# A helical minibinder on a Streptomyces barrel-like domain

The target is an allene oxide cyclase barrel-like domain-containing protein from Streptomyces, and the sequence here may cover just one domain of it.

Target sequence: MRHFKHVGLSAATGLAALLVCSHPASASSSTVPVPEQVFQLVARQTQISSIDVDGSSGPSQGDELVVSGDLLRDSATVGNFGEVCTTTRTAPGDEFDLQCAGSLSLTQGQITFQGRFNVTAAGPGDVSLAITGGTGSYRTARGFIHADNVSDTDTQLTVHLIR

The site spans several beta strands and their neighboring loops, mixing hydrophobic side chains with serines, threonines and acidic residues. The binder has 67 residues, with a short N-terminal loop followed by two helices.

Starting binder: MPPRLFFRMLFRMYAARRAFKELVEEYIANGGDPNDPELQRAIREFERMMRRAERRMKRLMRRLRRQ

The two are predicted to dock like this:
């Protein structure tokens, strides 16, 4: 004959095991496989030059911007970066597109990136740049970087890294 | 990506170059000689002013970085 109390005790034991498995694993580690790592850096530009191909009164196709600076995490310098941008398109009202490419140099290697964004008198629009590869720990890097100018001199980078 | 300060300076330089170009065009339209030594001096002085403005922006960026 069925021992209902014994079966109920076994079910309670199984439920407790489920709670233990779900509670510690869920609390201390990701139980969802996440293919990307997300982290933030501040890019602080320290050198900038512009190259004007024709001396016109506005932007010209082929104009270049060259930038470099420091990378910060928690206000500490953790690396440096360089970037070259070329104006690929102009439009009325001093509107233009920049095609940019560059590298983040960090302790564990370099992350390379490139992309295009539009600029108007109100500044750049939404800027996302593709991760094209890297060196060292970043040899297989893919993903993208979102860039936001957060002050006159600083750009916050949100790096979405897939290795 | 270039910083906000750089884009602000860049658009100010576009406006200044456009304003100067209009002044030169008006001078010529009023019978001025495009090869006039005085005009050529003004052009050189304008270009020097533009280079000085760029250097000032770079110096300001260095000062803000230290803060």
């Amino acid at each position: 004959m069925r021992h209902f109390k014994h079966v109920g005790l076994s079910a309670a034991t199984g439920l407790a095991a489920l709670l233990v498995c779900s509670h510690p694993a869920s609390a201390s580690s990701s139980t969802v496989p996440v293919p990307e790592q997300v982290f933030q850096l501040v890019a602080r530009q320290t050198q900038i030059s512009s190259i004007d191909v024709d001396g016109s009164s506005g932007p010209s196709q082929g104009d270049e911007l060259v930038v470099s600076g420091d990378l910060l995490r928690d206000s500490a310098t953790v690396g440096n970066f360089g970037e070259v941008c070329t104006t690929t398109r102009t439009a009325p009202g001093d509107e233009f597109d920049l095609q940019c490419a560059g590298s983040l140099s960090l302790t564990q290697g370099q992350i390379t990136f490139q992309g295009r964004f539009n600029v108007t008198a109100a500044g750049p629009g939404d800027v996302s740049l593709a991760i094209t590869g890297g060196t060292g720990s970043y040899r297989t890097a893919r993903g993208f970087i979102h860039a936001d100018n957060v002050s006159d001199t600083d750009t916050q980078l949100t790096v979405h890294l897939i290795r | 990506m270039p910083p906000r300060l750089f884009f602000r300076m860049l658009f100010r330089m576009y406006a200044a170059r456009r304003a100067f170009k209009e002044l030169v065009e008006e001078y010529i339209a009023n019978g001025g000689d495009p090869n006039d030594p005085e005009l050529q001096r003004a052009i050189r002085e304008f270009e020097r002013m533009m280079r000085r403005a760029e250097r000032r922006m770079k110096r300001l960026m260095r000062r803000l970085r230290r803060q």

All structures and binding effects here are model predictions, and none should be taken as an experimental finding. Each variant is compared with its parent, the best design up to that point. Substitutions are always in the binder.

## The two ends of the binder

For this binder, tyrosine in place of Pro3 with aspartate in place of Arg65 is predicted to hinder binding. Pro3 rests against the target's Gln45, Ile48 and Thr153, whereas tyrosine keeps only Gln45 and reaches Val67. Aspartate holds on to the target's Thr46 but loses Arg44. The whole pose shifts, perhaps because the larger ring needs room, and the starting design remains the parent.

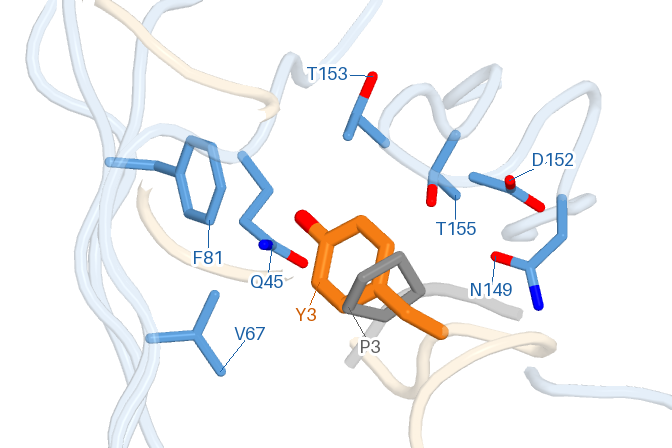
Tyrosine in place of Pro3 near the target's Gln45, Val67 and Thr153, with the old side chain gray, the new one orange and target residues blue. Only one of the repeated predictions is pictured each time, with dashes for its possible hydrogen bonds; a bond that most other predictions lack is treated as absent in the text.

## The first helix and the target's loops

Here's the takeaway for asparagine in place of Arg4 and histidine in place of Tyr14: predicted binding deteriorates sharply. In the parent, Arg4 hydrogen-bonds to the backbone of the target's Asn149, and Tyr14 lies against its Gly58, Pro59 and Asp94. Both replacements are shorter and may fall short of these loops and strands, but the variant has no reliable pose to inspect.

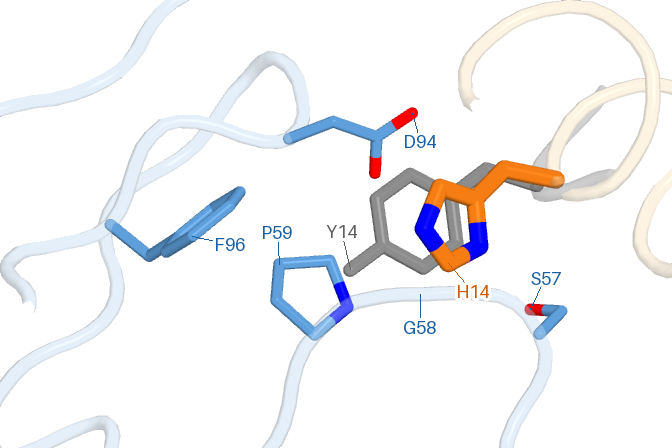
Histidine in place of Tyr14, laid onto the parent's pose beside the target's Gly58, Pro59 and Asp94.

The variant with valine in place of Arg18 and arginine in place of Lys58, set against the parent, is a much weaker predicted binder. Its placement is uncertain. Valine cannot reproduce Arg18's salt bridge to the target's Asp94, and arginine may not suit the hydrogen bond Lys58 makes to the backbone of the target's Ile48.

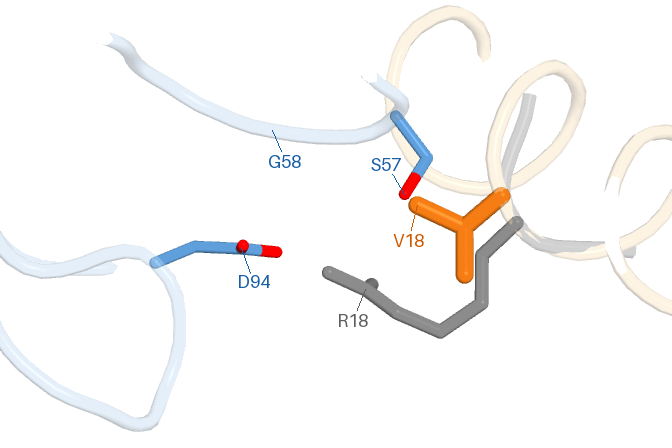
Valine in place of Arg18, laid onto the parent's pose near the target's Ser57, Gly58 and Asp94.

Lysine in place of Arg4, alanine in place of Phe6 and tyrosine in place of Phe11 are together binding-neutral in the model. Tyrosine keeps the old ring's contacts and adds hydrogen bonds to the backbone of the target's Asp94 and Thr120. Meanwhile, lysine loses the hydrogen bond to the target's Asn149, and alanine only grazes Ile48, giving up Ser50 and Leu65. Gains and losses may cancel, and the parent stays.

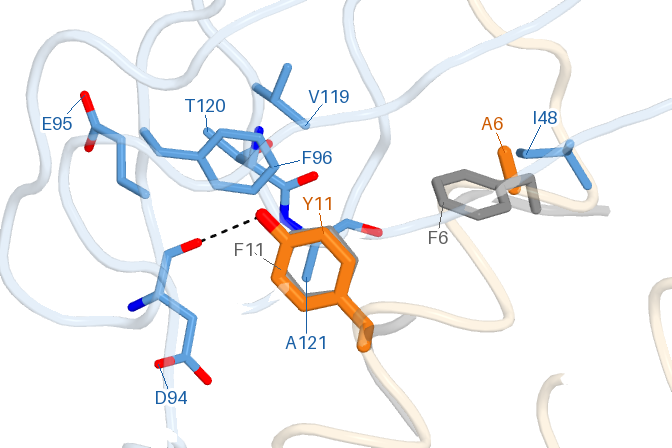
Tyrosine in place of Phe11 and alanine in place of Phe6, with the target's Ile48, Asp94, Phe96 and Thr120.

With glycine in place of Met1 and histidine in place of Phe11, predicted binding falls steeply. Met1 normally touches the target's Phe117, Pro124, Val127 and Ala147, while Phe11 sits against its Phe96 and Val119. No dependable pose emerges. Removing one greasy side chain and making another more polar plausibly weakens both anchors.

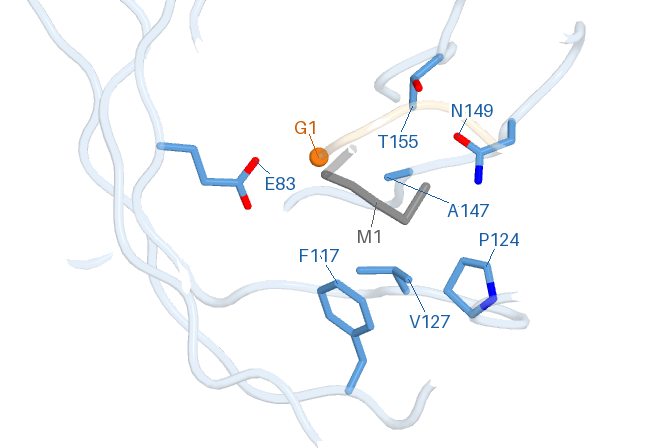
Glycine in place of Met1, near the target's Phe117, Pro124, Val127 and Ala147.

The variant carrying valine in place of Arg4 and histidine in place of Arg8 is expected to bind far more weakly. Both arginines lie by the target's Asp152, and Arg8 forms a salt bridge with it. The new pose is unresolved, but short valine and mostly uncharged histidine would strip positive charge from beside an acidic loop.

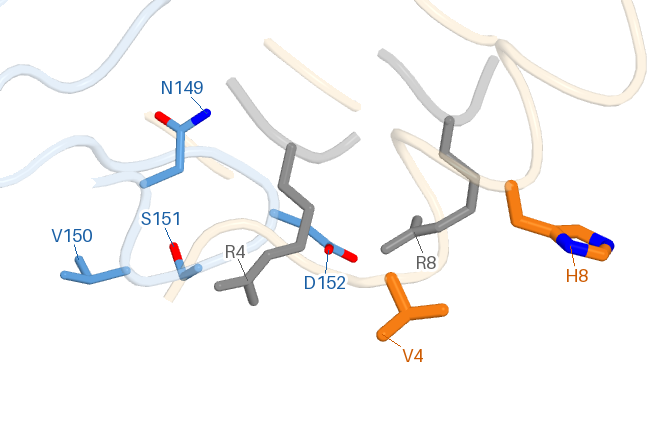
Valine in place of Arg4 and histidine in place of Arg8, laid onto the parent's pose by the target's Asn149, Ser151 and Asp152.

Tryptophan in place of Tyr14 with serine in place of Arg18 greatly hinders predicted binding. The model cannot place this binder with confidence. Tryptophan may crowd the target's Gly58 and Pro59, and serine cannot form the salt bridge to Asp94. Both variants lacking Arg18 fare badly, which suggests the bridge matters, though neither tests it alone.

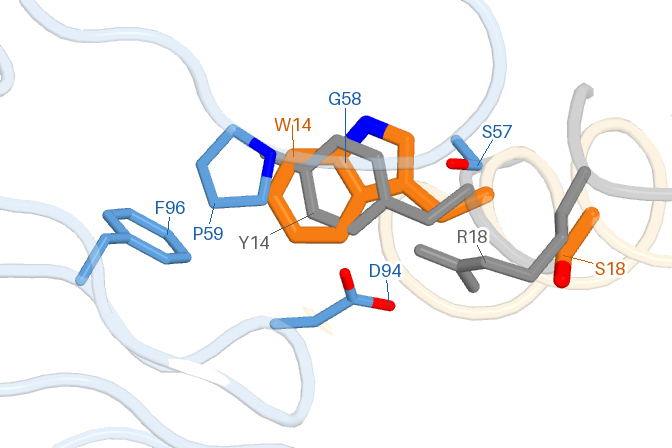
Tryptophan in place of Tyr14 and serine in place of Arg18, near the target's Gly58, Pro59 and Asp94.

## The N-terminal loop and the strands

For isoleucine in place of Pro2 and lysine in place of Glu54, the prediction is that binding improves. Pro2 offers a backbone hydrogen bond to the target's Asn149, which isoleucine trades for nonpolar contact with Ile48, Leu65 and Cys85. Glu54 hardly reaches the target, whereas lysine hydrogen-bonds to the backbone of its Ser50.

The pose also shifts, moving the binder's Met1 away from the target's Phe117 and Pro124 and into a pocket lined by Ala43, Phe81 and Phe113. Better burial of the N-terminal loop is a plausible explanation, although Lys54 may contribute too. This variant becomes the parent.

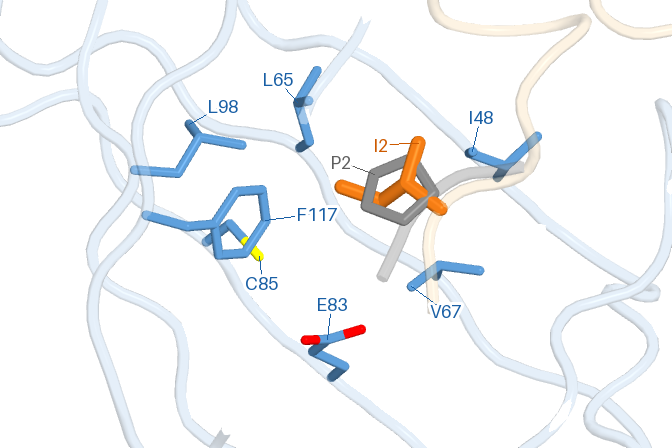
Isoleucine in place of Pro2, among the target's Ile48, Leu65, Val67 and Cys85.

The variant with phenylalanine in place of Met1, leucine in place of Phe7 and glutamate in place of Lys58 is a stronger predicted binder than its parent. Phenylalanine keeps methionine's pocket contacts and extends to the target's Leu104, Leu129, Ala147 and Thr155, as suits a broad ring in a hydrophobic cavity. Leucine retains the target's Val119 and Pro124 but loses Leu65 and Leu98.

Glutamate exchanges a hydrogen bond to the target's Ser49 for one to the Ser50 backbone. Elsewhere, the binder's Ile2 and Arg62 gain hydrogen bonds to the target's Asn149 and Gln47, respectively. The credit cannot be divided, and all three substitutions carry forward.

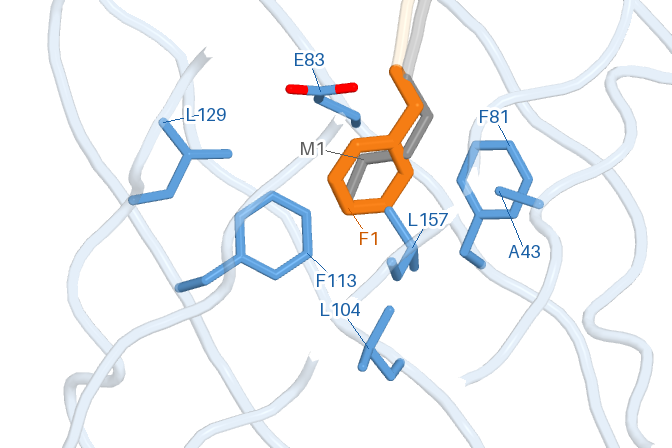
Phenylalanine in place of Met1, surrounded by the target's Phe81, Leu104, Phe113, Leu129 and Leu157.

Glutamate in place of Phe1, methionine in place of Phe6 and tyrosine in place of Arg8 are predicted to hinder binding severely. No credible pose is found. Burying a carboxylate in Phe1's greasy pocket should be costly, but the variant also alters the contact with the target's Ile48 and Ser50 and removes the charge that pairs with Asp152.

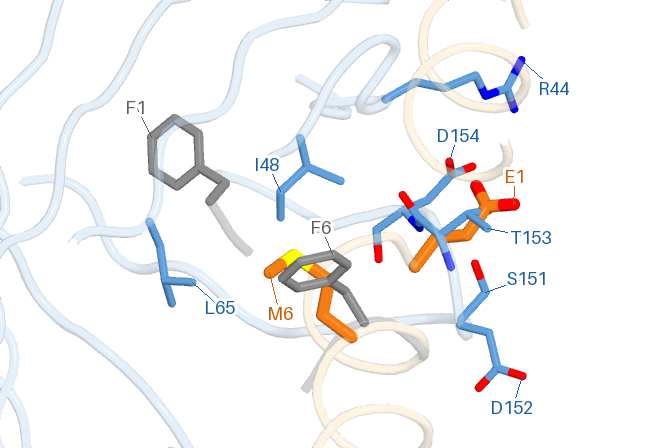
Glutamate in place of Phe1 and methionine in place of Phe6, laid onto the parent's pose with the target's Ile48, Leu65 and Asp152.

With methionine in place of Phe1 and lysines in place of Arg4 and Arg17, modelled binding holds steady. Methionine fills less of the pocket, and Lys4 lacks the salt bridge that Arg4 now makes to the target's Asp152. Lys17, however, adds one to the target's Asp52, possibly offsetting those losses. The parent is unchanged.

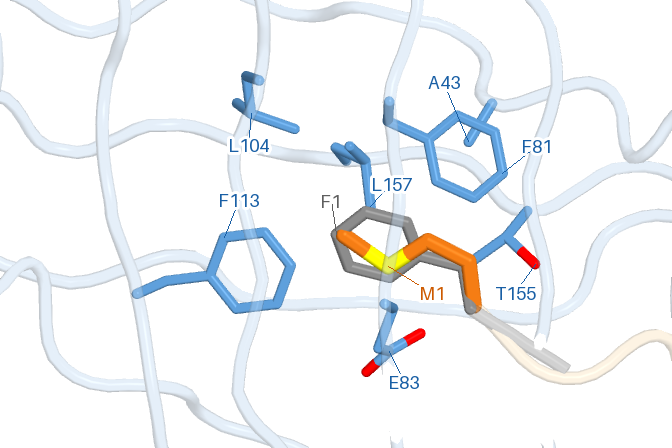
Methionine in place of Phe1, beside the target's Ala43, Phe81, Phe113 and Leu157.

The variant with aspartate in place of Leu7 and histidine in place of Glu58 comes out as a far weaker predicted binder. Its pose is indeterminate. Aspartate would put a charge against the target's nonpolar Val119 and Pro124, and histidine may not preserve glutamate's hydrogen bond to the Ser50 backbone.

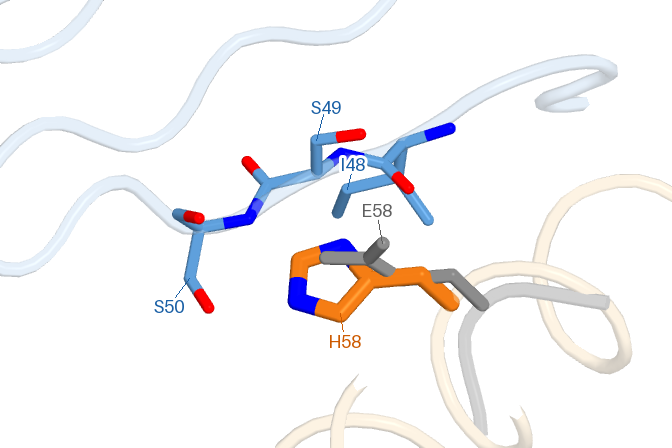
Histidine in place of Glu58, laid onto the parent's pose along the target's Ile48, Ser49 and Ser50.

## The rim of the interface

Lysine in place of Arg17 together with alanine in place of Arg65 helps predicted binding. Both Arg17 and its replacement touch the target's Ser57, but lysine also forms the salt bridge to Asp52. Alanine keeps the contact with the target's Thr46, so a long side chain seems unnecessary there. The bridge is an appealing explanation, though the substitutions are not separated. Both enter the new parent.

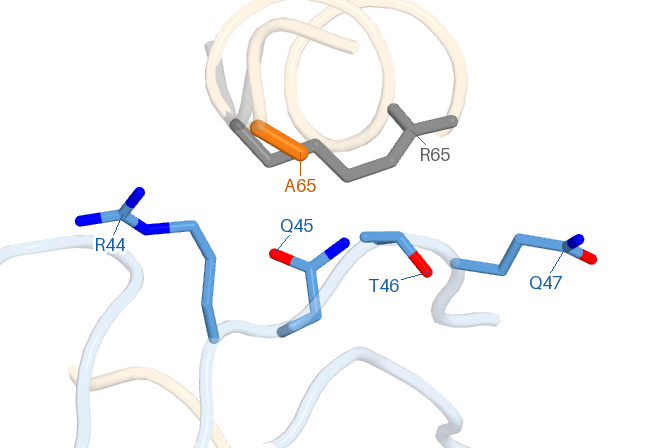
Alanine in place of Arg65, next to the target's Arg44, Gln45, Thr46 and Gln47.

Take isoleucines in place of Leu5 and Leu10, plus leucine in place of Lys17: predicted binding deteriorates badly. Ile5 still touches the target's Asp152, and Ile10 meets its Leu65 and Phe96 more fully than before. Leu17 spreads over the target's Ser57, Gly58 and Pro59 but loses the bridge to Asp52. That loss may matter, as may putting two beta-branched residues in a helix. Added nonpolar contact is evidently not enough.

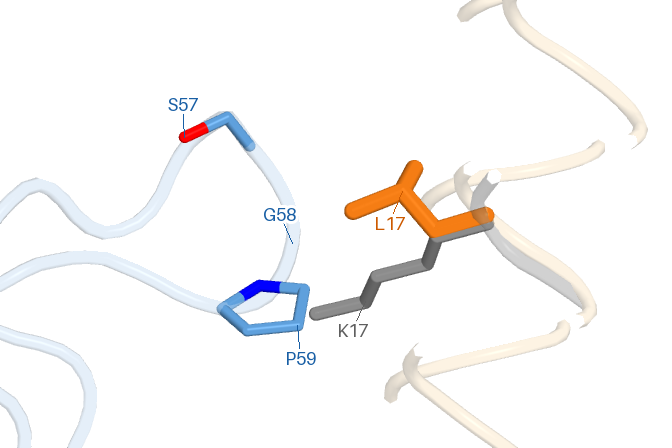
Leucine in place of Lys17 by the target's Ser57, Gly58 and Pro59, with the old binder laid onto the new pose.

The variant with lysines in place of Arg4 and Glu47 and alanine in place of Met49 is an equivalent binder in the prediction. Lys4 stays against the target's Asn149 but drops the salt bridge to Asp152. Binder positions 47 and 49 make no lasting target contact before or after. The parent is retained.

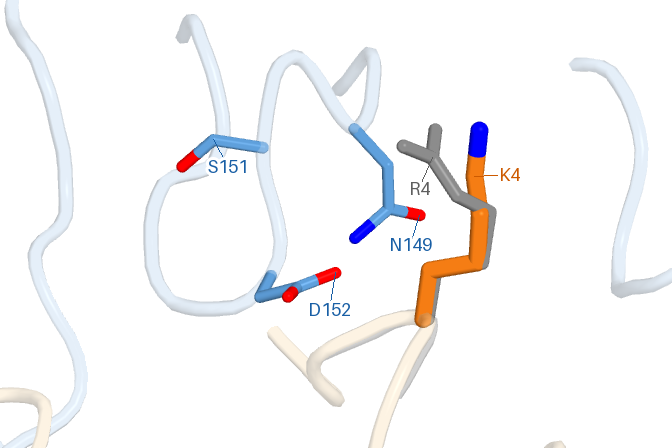
Lysine in place of Arg4, near the target's Asn149, Ser151 and Asp152.

## The strand face and its flanking loops

Aspartate in place of Pro3, phenylalanine in place of Leu10 and glutamine in place of Glu58 strongly hinder binding in the model. Without a trustworthy pose, the cause is open. Aspartate swaps a rigid ring for a charge beside the target's Ile48, phenylalanine adds bulk where leucine only skims the target's Ser50 and Leu65, and glutamine may alter the hydrogen bond to Ser50.

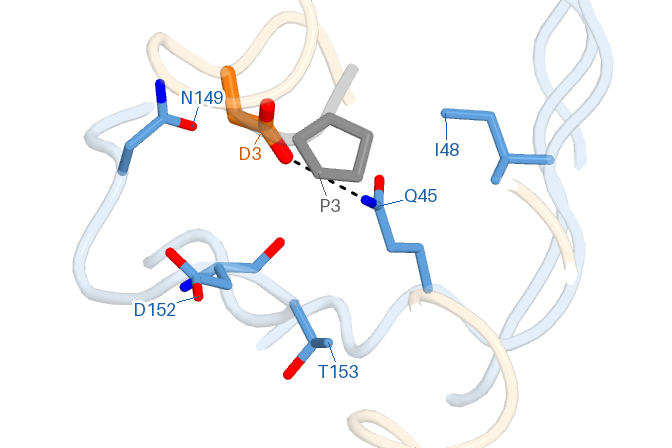
Aspartate in place of Pro3, near the target's Gln45, Ile48, Asp152 and Thr153.

For lysine in place of Arg4 and alanine in place of Met49, without the change at Glu47, predicted binding holds steady. Position 49 again stays clear of the target, and lysine again loses the bridge to the target's Asp152. That bridge appears dispensable when the position stays positively charged. Neither substitution is kept.

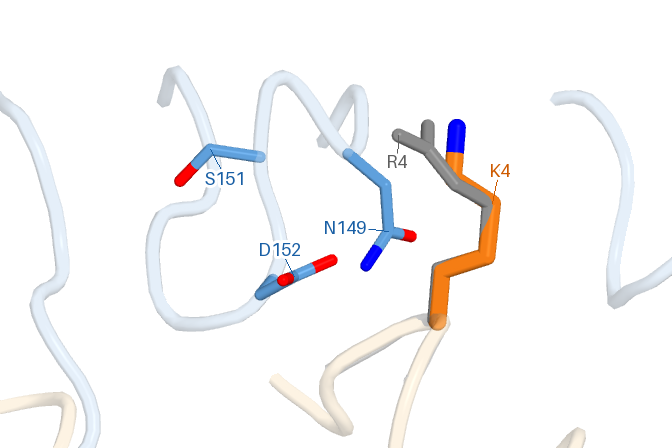
Lysine in place of Arg4, with the target's Asn149, Ser151 and Asp152 alongside.

The variant with tyrosine in place of Leu7 and valine in place of Lys21 is expected to bind about as well as its parent. Tyrosine meets the same target residues as leucine, Val119 and Pro124, while position 21 only brushes the target's Ser57 either way. The larger ring finds no new partner, and the parent stands.

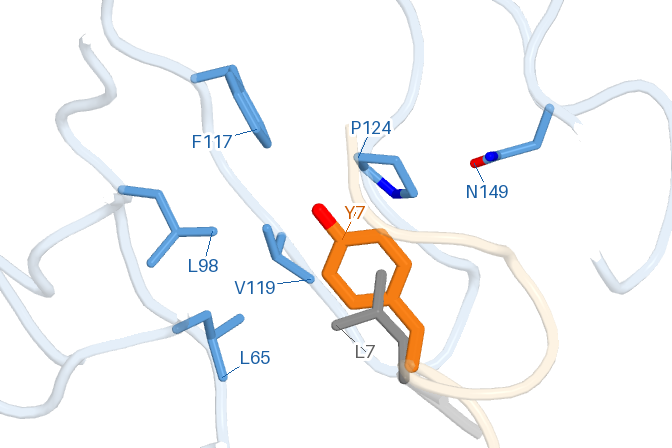
Tyrosine in place of Leu7, near the target's Val119 and Pro124.

Methionine in place of Leu5 with aspartate in place of Tyr14 hinders predicted binding. Methionine keeps leucine's contact with the target's Asp152. Aspartate still touches the target's Pro59, but loses Gly58 and brings a negative charge close to Asp94. Repulsion and lost ring contact are the likelier causes, and the variant is set aside.

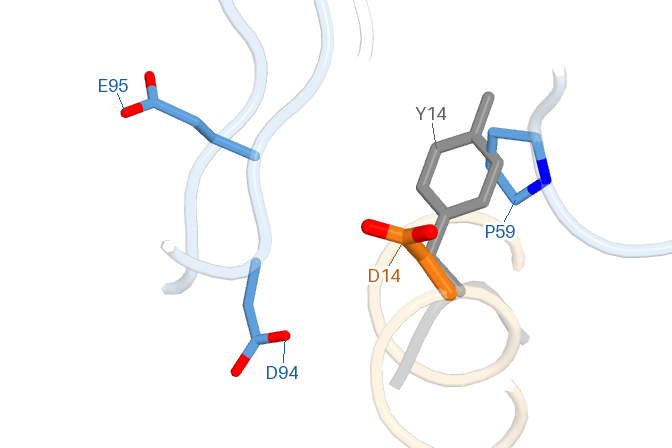
Aspartate in place of Tyr14 near the target's Pro59, Asp94 and Glu95, with the old binder laid onto the new pose.

## What this target wants

The best design overall carries Phe1, Ile2, Leu7, Lys17, Lys54, Glu58 and Ala65. It is predicted to bind far better than the starting design, with a confidently modelled interface.

Final binder: FIPRLFLRMLFRMYAAKRAFKELVEEYIANGGDPNDPELQRAIREFERMMRRAKRRMERLMRRLARQ

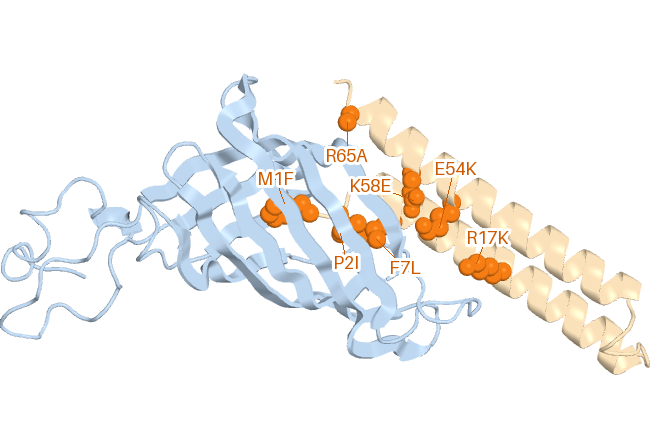
The final complex, with the target pale blue, the binder pale orange and side chains that differ from the start as orange spheres.

The predictions favor a hydrophobic N-terminal anchor: phenylalanine, or possibly methionine, at binder position 1 in the pocket around the target's Phe81 and Phe113, followed by isoleucine against the strands and a compact proline. On the first helix, they favor leucine or an aromatic at position 7, and aromatic rings at positions 11 and 14, by the target's Phe96 and Pro59 respectively. Phe6 covers the target's Ile48, though alanine is tolerated there in one combination.

Around that core, they favor positive side chains facing the target's aspartates: Lys17 for Asp52, Arg18 for Asp94, and arginine or lysine at position 4 near Asp152, with Arg8 retained. On the second helix, Lys54, Glu58 and Arg62 supply hydrogen bonds to the target's Ser50 and Gln47, Met61 lies against its Gln45 and Ile48, and position 65 can be small.

The predictions argue against acidic residues at binder positions 1, 3, 7 and 14, against emptying the first position, and against neutralizing positions 17 and 18. These preferences come from substitutions made in combination, so each is an inference about any single residue.